# Tuning an antibody Fv against a YukD family protein

The target is a type VII secretion protein of the YukD family, from Bacillota.

Target sequence: MDERVLVEVYVPAAGKYLEILLPVQAQLRSLHIYVAQLLEQTWGLKENSLADCCWYLEQQDILPNFQLTVQEAGIRNGERIVLL

Starting Fv, numbered sequentially along each chain: VH: QVQLVQSGAEVKKPGASVKVSCKASGYRITNLLLHWVRQAPGQRLEWMGWINFNSGYTKYSQKFQGRVTITRDTSASTAYMELSSLRSEDTAVYYCAGYNLLSPNAGAFDYWGQGTLVTVSS VL: DIQMTQSPSTLSASVGDRVTITCRASQSNNYVLAWYQQKPGKAPKLLIYDYNKLQSGVPSRFSGSGSGTEFTLTISSLQPDDFATYYCQQGGLSGITFGQGTKVEIK

Predicted structure:
């Protein structure tokens, strides 16, 4: 599946965000591993410092189940995901 | 698993501010979402806002936006709620209450502080 | 904001009675609903989460049900320890609102 959504991933502890393309069919659990590592590398953070964060979909005011896919969680273009 | 212990009762004059503390102890408090909820005498519970200990991220009730500030000190495992421009209507018991974000019961308050009475009188 | 209307406001009952308390939400809340028991001078105690799931350590005489915008707490056989005020809560993140409470009194 090639369809992707563009999201903003914000990390309050770092005061930084990054725009990331997420495949709609990927599970959030797998994506979190990738996203956490990408942000740690990009910002020079300590390895695994983001590993235990939860996803907060600020605009929808929900915490999605990590077993869901991006599509099942209702994550759309322009979603703001806060790592708590 | 988690214990929440709050600071003692306070008496304030109208126009003053109050800062109530809530010390958290126990397992995995970094995943705690800590809320502040108040209850005026004979009234229903009223949600004020929350803070995530790990990130420091906050959300406030629209009613209290501009008057409430929630902070935390991770080294002391303590959260604080400050309410400014106090009025007699702010007389209430203030609770910190929370849940672990990773728990099946997330969204429901399974941990409660003992409550802090704040009395606002002239 | 989702308004919660709780009924009845006060309920007189005897030990052994089946007690039913209802909360109605002004709009759908995706079943994010909890029930609490509160005794005078004490913090609320969680009974039910996710509208029908029993919290650990809570007696099985407590149960929750609901559909759409109407939710019910049931105590199948009232015990002396159950005389208290009960509140429902909708939401679990932001925009949390509570019912006005139902006081269960001895008849």
């Amino acid at each position: 599946m090639d369809e992707r959504v563009l999201v903003e991933v914000y990390v309050p502890a770092a005061g930084k965000y990054l725009e990331i393309l997420l495949p709609v069919q990927a599970q959030l659990r797998s994506l979190h591993i990738y996203v956490a590592q990408l942000l740690e590398q990009t910002w020079g953070l300590k390895e695994n410092s983001l590993a235990d964060c939860c996803w907060y979909l600020e605009q929808q005011d929900i915490l999605p189940n990590f077993q869901l896919t991006v599509q099942e969680a209702g994550i759309r273009n322009g979603e703001r995901i806060v790592l708590l | 698993q988690v214990q929440l212990v709050q600071s003692g009762a306070e008496v304030k004059k109208p126009g003053a501010s109050v800062k109530v503390s809530c010390k958290a102890s126990g397992y995995r408090i970094t995943n705690l979402l800590l809320h502040w909820v108040r209850q005026a005498p004979g009234q229903r519970l009223e949600w004020m806002g929350w803070i995530n200990f790990n990130s420091g991220y906050t959300k406030y009730s629209q009613k209290f936006q501009g008057r409430v500030t929630i902070t935390r000190d991770t080294s002391a495992s303590t959260a604080y709620m400050e309410l400014s421009s106090l009025r007699s209507e702010d007389t209430a018991v203030y609770y910190c209450a929370g849940y672990n974000l990773l728990s099946p019961n997330a969204g429901a308050f399974d941990y409660w502080g003992q409550g802090t009475l704040v009395t606002v009188s002239s | 904001d989702i308004q919660m209307t709780q009924s009845p406001s006060t309920l007189s009952a005897s030990v052994g009675d089946r007690v039913t308390i209802t909360c109605r939400a002004s709009q759908s809340n995706n079943y994010v609903l909890a029930w609490y028991q509160q005794k005078p001078g004490k913090a609320p105690k969680l009974l039910i989460y996710d509208y029908n799931k029993l919290q650990s350590g809570v007696p099985s005489r407590f149960s929750g049900s609901g559909s759409g915008t109407e939710f019910t707490l049931t105590i199948s056989s009232l015990q002396p320890d159950d005389f208290a005020t009960y509140y429902c809560q909708q939401g679990g993140l932001s925009g949390i609102t509570f019912g006005q409470g139902t006081k269960v009194e001895i008849k």

Every structure and every change in binding described here is computed rather than measured.

## 1. Light-chain L93K

I'd call light-chain L93K a loss for predicted binding, so the starting design stays. Light-chain Leu93, in CDR-L3, nestles against target Tyr56, Asp61, Ile62 and Leu63. The lysine variant cannot be placed reliably on the target, leaving its contacts unknown. A likely problem is that a charged tip suits this largely hydrophobic patch poorly, even with an aspartate nearby.

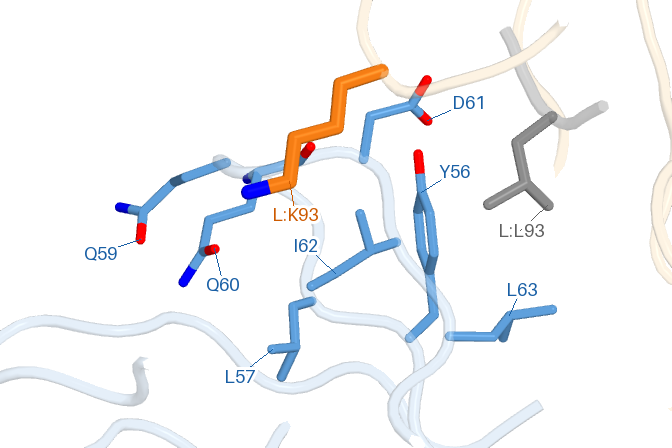
Light-chain L93K laid onto the earlier pose near target Tyr56, Asp61, Ile62 and Leu63, with the old side chain gray, the new one orange and target residues blue. These views use one predicted model apiece and draw its polar contacts as dashes; the description keeps to bonds found in a majority of the models.

## 2. Heavy-chain N31K

The heavy-chain N31K variant has stronger predicted binding than the starting design. In CDR-H1, Asn31 only grazes target Asp52, whereas lysine lies against that residue and hydrogen-bonds to its backbone. The longer reach probably helps, and a positive charge is a natural neighbor for an aspartate. N31K is carried forward.

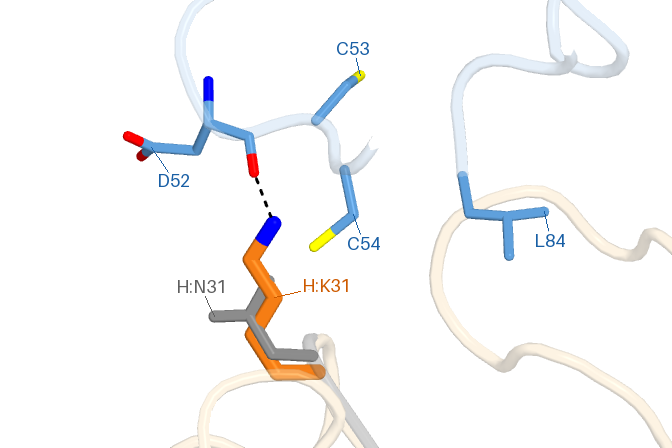
Heavy-chain N31K with target Asp52, Cys53, Cys54 and Leu84.

## 3. Light-chain L93F

The prediction places light-chain L93F below the best design so far. Leucine's contacts with target Tyr56, Asp61, Ile62 and Leu63 give way to a complex too uncertain to interpret. Phenylalanine is hydrophobic too, so shape seems to matter here: a rigid ring may not fit where a smaller, branched side chain does. Leucine stays.

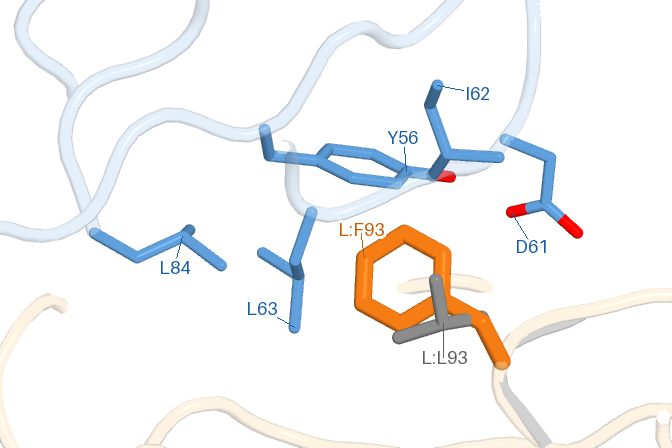
Light-chain L93F overlaid on the earlier pose, among target Tyr56, Asp61, Ile62, Leu63 and Leu84.

## 4. Heavy-chain W50N + light-chain S94K

With heavy-chain W50N + light-chain S94K, the binder is predicted to hold the target far less firmly, and the pair is dropped. Heavy-chain Trp50, in CDR-H2, rests on target Tyr56, while light-chain Ser94 hydrogen-bonds to target Asp61, partly through backbone. No dependable pose emerges for the variant. Losing the broad aromatic face could hurt, as could disturbing the hydrogen bonds, but the effects cannot be separated.

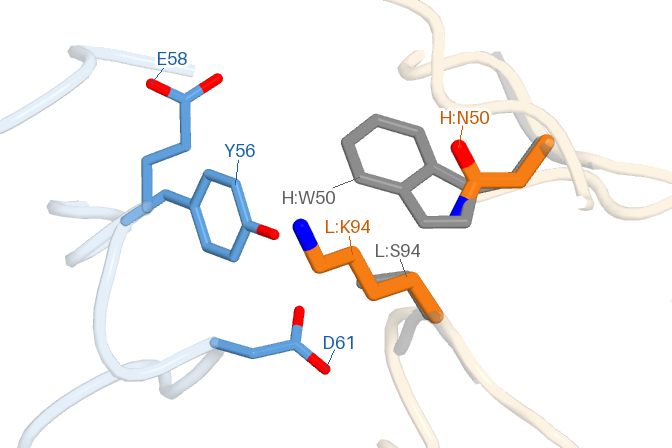
Heavy-chain W50N + light-chain S94K on the earlier pose, with target Tyr56, Glu58 and Asp61.

## 5. Heavy-chain K59L

Relative to the best design so far, heavy-chain K59L is expected to bind about the same. Lys59, in CDR-H2, forms a salt bridge with target Glu58. Leucine finds no lasting contact, and the binder takes a different pose. The salt bridge may be worth little, as exposed ones often are, though the changed pose clouds that reading. The substitution is not kept.

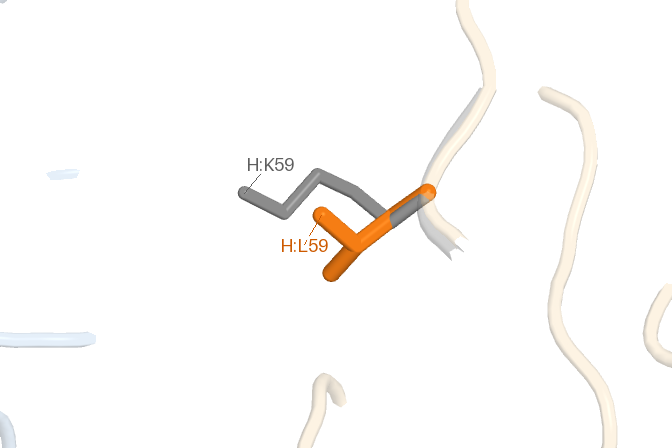
Heavy-chain K59L, with the old binder laid onto the new pose and no target residue close enough to draw.

## 6. Heavy-chain G107N

Heavy-chain G107N makes the binder's predicted grip on the target better. Gly107, in CDR-H3, has no stable target contact, and asparagine just brushes target Leu63. Elsewhere, heavy-chain Ser55 gains packing against target Ala13, while light-chain Leu93 loses its packing against target Asp61. Such a light touch hardly explains the gain; perhaps replacing a flexible glycine steadies the loop. G107N joins N31K.

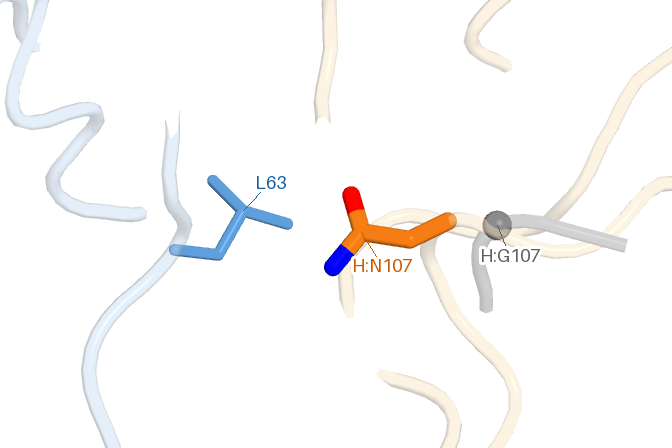
Heavy-chain G107N beside target Leu63.

## 7. Heavy-chain Y57N + light-chain S94Y

I'd call heavy-chain Y57N + light-chain S94Y a large loss for predicted binding. Heavy-chain Tyr57, in CDR-H2, spreads across target Tyr10, Pro12, Val82 and Leu84 and hydrogen-bonds to target Glu58. Light-chain Ser94 bonds to target Asp61. The variant's placement is uncertain, but asparagine seems too small to cover the tyrosine's patch, and a ring replacing serine could crowd the light-chain loop. Either might be responsible, and neither is kept.

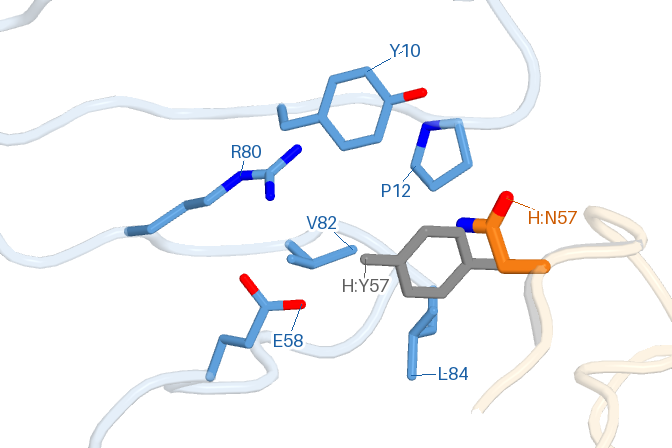
Heavy-chain Y57N on the earlier pose, near target Tyr10, Pro12, Glu58, Val82 and Leu84.

## 8. Heavy-chain L102Y

For the heavy-chain L102Y variant, computed binding is far weaker than for the best design so far. Leu102, in CDR-H3, sits against target Cys54. Tyrosine keeps that contact, adds packing on target Asp52 and hydrogen-bonds to its backbone, while heavy-chain Ser55 loses touch with target Ala13. These contacts don't account for so large a drop, although the bigger ring may strain the fit. Leucine is retained.

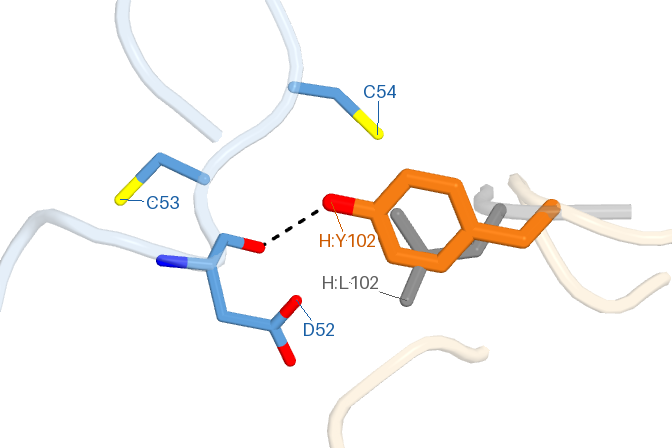
Heavy-chain L102Y with target Asp52, Cys53 and Cys54.

## 9. Heavy-chain L101F + A106M

Modelling puts heavy-chain L101F + A106M far below the best design so far, so both are discarded. In CDR-H3, Leu101 lightly touches target Cys54, Leu63 and Leu84, and Ala106 skims the same Leu63. Larger hydrophobic side chains might seem a way to tighten these loose contacts, yet the variant yields no trustworthy pose. There may be too little room for one or both.

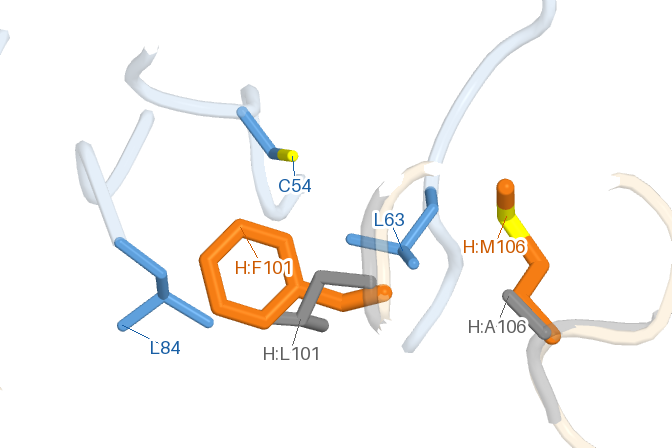
Heavy-chain L101F + A106M laid onto the earlier pose beside target Cys54, Leu63 and Leu84.

## 10. Light-chain L93K

With light-chain L93K, now on top of heavy-chain N31K + G107N, the modelled hold on the target is much weaker. Here light-chain Leu93 contacts target Tyr56, Ile62 and Leu63 and makes a backbone hydrogen bond to target Asp61. Lysine again leaves the complex unresolved, suggesting that the heavy-chain gains cannot offset a charge in this patch. It is rejected.

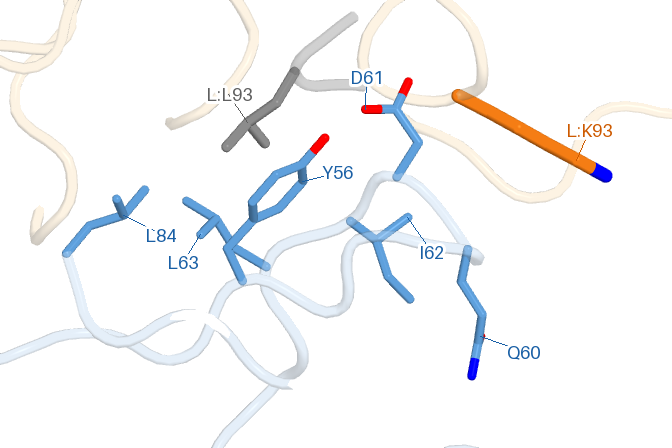
Light-chain L93K on the earlier pose, with target Tyr56, Asp61, Ile62 and Leu63.

## 11. Heavy-chain N52V + N105K

Compared with the best design so far, heavy-chain N52V + N105K is predicted to bind far better. At position 52 in CDR-H2, both asparagine and valine lean on target Leu84, but valine offers it a fully nonpolar partner. At position 105 in CDR-H3, neither asparagine nor lysine keeps a steady contact with the target.

The wider interface also adjusts. Heavy-chain Pro104 now meets target Leu63, and light-chain Tyr31 meets target Ile62. Heavy-chain Lys31 stops packing against target Asp52, and light-chain Ser94 gives up a hydrogen bond to target Asp61. A better hydrophobic match is a tempting explanation, but the new lysine could act through loop shape or charge, and neither substitution is tested alone. Both are carried forward.

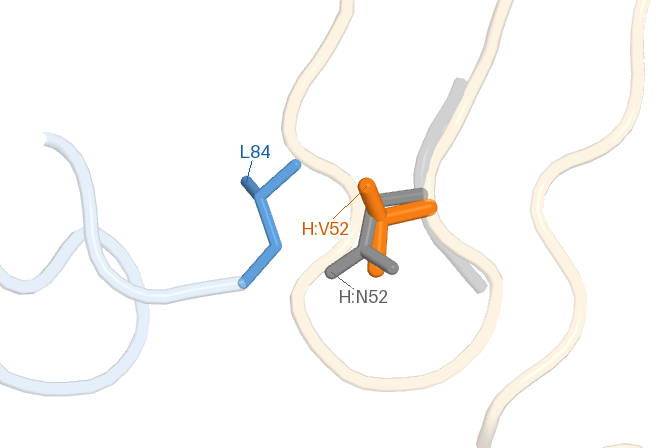
Heavy-chain N52V beside target Leu84.

## 12. Heavy-chain A106S

Heavy-chain A106S makes no real difference to predicted binding. In this design, neither alanine nor serine at that CDR-H3 position consistently reaches the target. Light-chain Ser94 gains hydrogen bonds to target Tyr56 and Asp61, and light-chain Gly95 gains a backbone hydrogen bond to the same aspartate. These bring no net benefit, possibly because they merely replace bonds to water. Alanine stays.

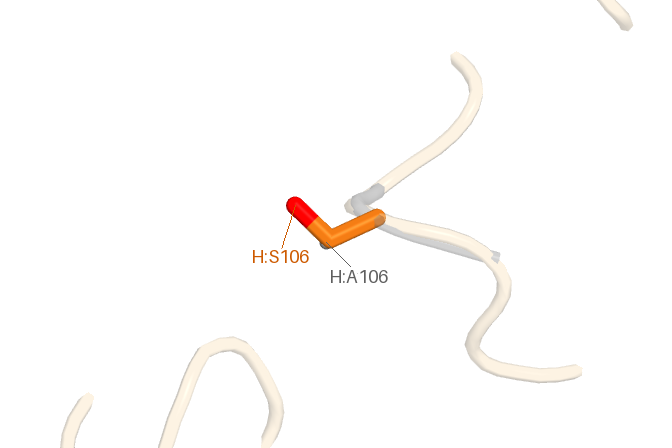
Heavy-chain A106S, with no target residue near enough to draw.

## 13. Heavy-chain S55E

I'd call heavy-chain S55E a major setback for predicted binding. Ser55, in CDR-H2, tucks against target Pro12 and Ala13, whereas glutamate lies against target Leu84. Light-chain Leu93 gains contact with target Ile62, but heavy-chain Leu101 and Pro104 lose target Leu84 and Leu63, respectively. A long, charged side chain probably fits this close, nonpolar spot badly and unsettles other packing. Serine is kept.

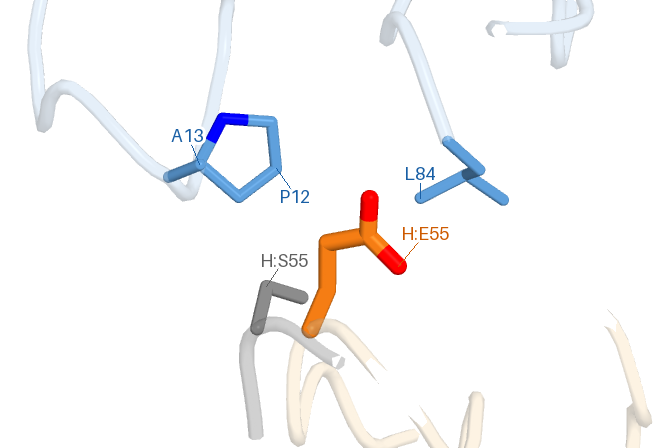
Heavy-chain S55E with target Pro12, Ala13 and Leu84.

## 14. Heavy-chain S55E + light-chain L93K

The heavy-chain S55E + light-chain L93K variant has far weaker modelled binding than the best design so far. It replaces the serine beside target Pro12 and Ala13, along with the leucine that rests on target Tyr56 and Leu63 and makes backbone hydrogen bonds to target Asp61. The new contacts cannot be read with confidence. Each substitution is unfavorable alone, and combining them brings no rescue, so both are dropped.

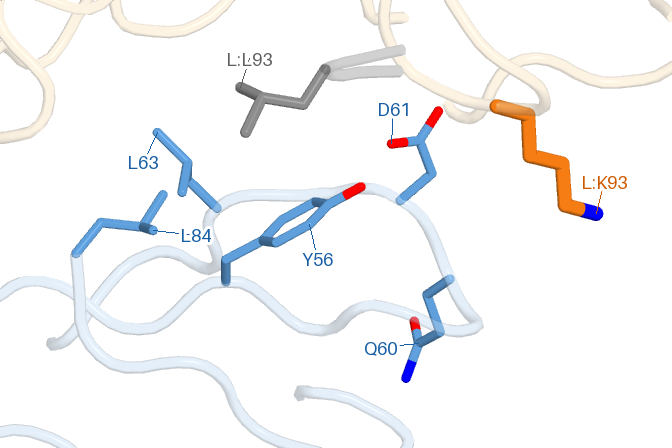
Light-chain L93K overlaid on the earlier pose near target Tyr56, Gln60, Asp61 and Leu63.

## 15. Light-chain L93K

The prediction ranks light-chain L93K alone far below the best design so far. Leucine supplies the same packing on target Tyr56 and Leu63 and backbone bonds to target Asp61, while lysine once more gives no convincing pose. Lysine could in principle make those backbone bonds too, which points to the side chain as the trouble. Leucine remains.

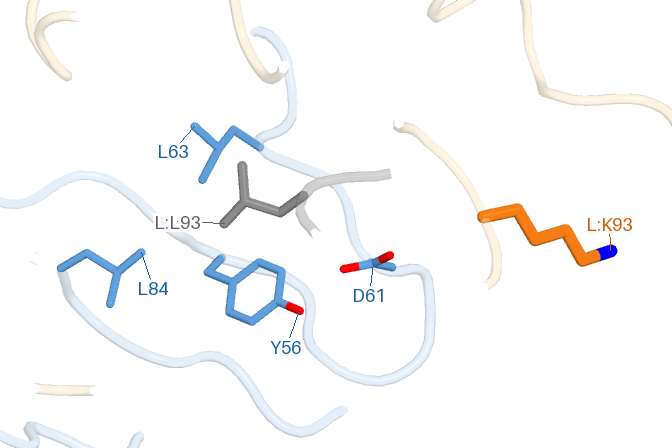
Light-chain L93K on the earlier pose, beside target Tyr56, Asp61, Leu63 and Leu84.

## 16. Heavy-chain N100Y + L101I

With heavy-chain N100Y + L101I, the binder is expected to hold the target much less firmly. CDR-H3 position 100 has no persistent target contact before or after, and isoleucine at 101 touches target Cys54 and Leu84 just as leucine does.

The pose shifts, however. Heavy-chain Trp50 moves from target Tyr56 to Leu84, and heavy-chain Leu102 picks up target Cys54. Heavy-chain Lys31 leaves the backbone of target Leu84 and takes over the salt bridge to target Asp52 from heavy-chain Arg28. This rearrangement may be the cost, but either substitution could drive it. Neither is kept.

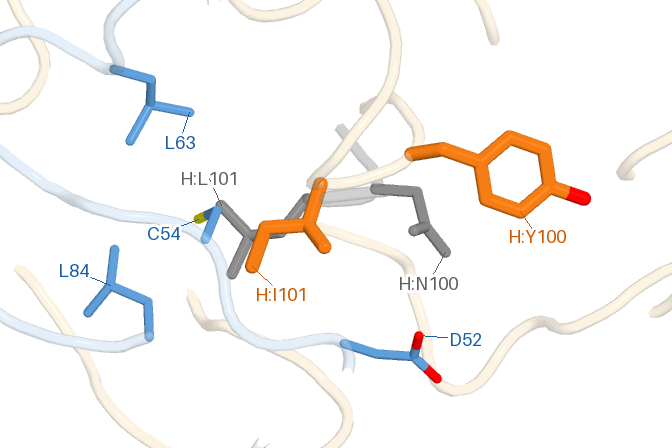
Heavy-chain N100Y + L101I with target Asp52, Cys54, Leu63 and Leu84.

## 17. Heavy-chain L101R

Relative to the best design so far, heavy-chain L101R is predicted to bind far worse. Leucine sits on target Cys54 and Leu84; arginine keeps the cysteine contact and hydrogen-bonds to the backbones of target Asp52 and Leu84.

Again the pose moves, with heavy-chain Trp50 trading target Tyr56 for Leu84. Heavy-chain Tyr99 and Leu102 gain target Leu63 and Cys54, respectively, but heavy-chain Arg28 loses its salt bridge and heavy-chain Lys31 its hydrogen bond. Apparently the new bonds cannot repay the cost of putting a long, charged side chain on a nonpolar surface. Leucine stays.

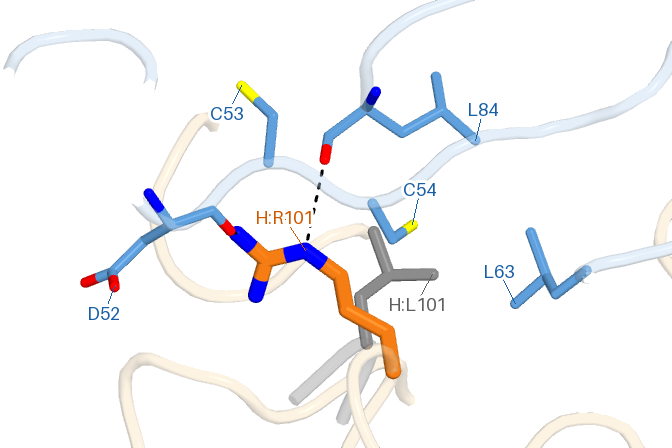
Heavy-chain L101R among target Asp52, Cys53, Cys54, Leu63 and Leu84.

## What this target wants from a binder

The best design overall is variant 11, carrying heavy-chain N31K + N52V + N105K + G107N. It has a confidently modelled interface and is predicted to bind far better than the starting Fv.

Final sequence: VH: QVQLVQSGAEVKKPGASVKVSCKASGYRITKLLLHWVRQAPGQRLEWMGWIVFNSGYTKYSQKFQGRVTITRDTSASTAYMELSSLRSEDTAVYYCAGYNLLSPKANAFDYWGQGTLVTVSS VL: DIQMTQSPSTLSASVGDRVTITCRASQSNNYVLAWYQQKPGKAPKLLIYDYNKLQSGVPSRFSGSGSGTEFTLTISSLQPDDFATYYCQQGGLSGITFGQGTKVEIK

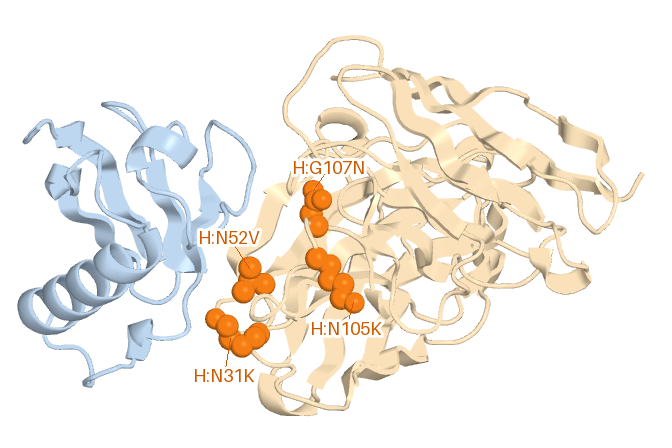
The final complex, with the target pale blue, the binder pale orange and side chains that differ from the start as orange spheres.

The predictions favor closely fitted hydrophobic side chains over the target's strand residues Cys54, Tyr56, Val82 and Leu84 and its nearby Leu63. Leucine is preferred to lysine or phenylalanine at light-chain 93, to arginine at heavy-chain 101 and to tyrosine at heavy-chain 102. Heavy-chain Trp50 and Tyr57 supply aromatic faces, and heavy-chain Val52 a compact nonpolar one, though these positions change only in paired substitutions.

Around that core, the favored design keeps small serines at heavy-chain 55, against target Pro12 and Ala13, and at light-chain 94, beside target Asp61. Lysine is preferred at heavy-chain 31, where it ends up bonding to the backbone of target Leu84, and asparagine beats glycine at heavy-chain 107. Heavy-chain Arg28 and Lys59 pair with target Asp52 and Glu58, although the latter bridge appears dispensable.

The predictions argue against putting charge on the nonpolar patches or swapping the interface leucines for rings. They favor preserving the core's fit, even when a replacement offers extra hydrogen bonds.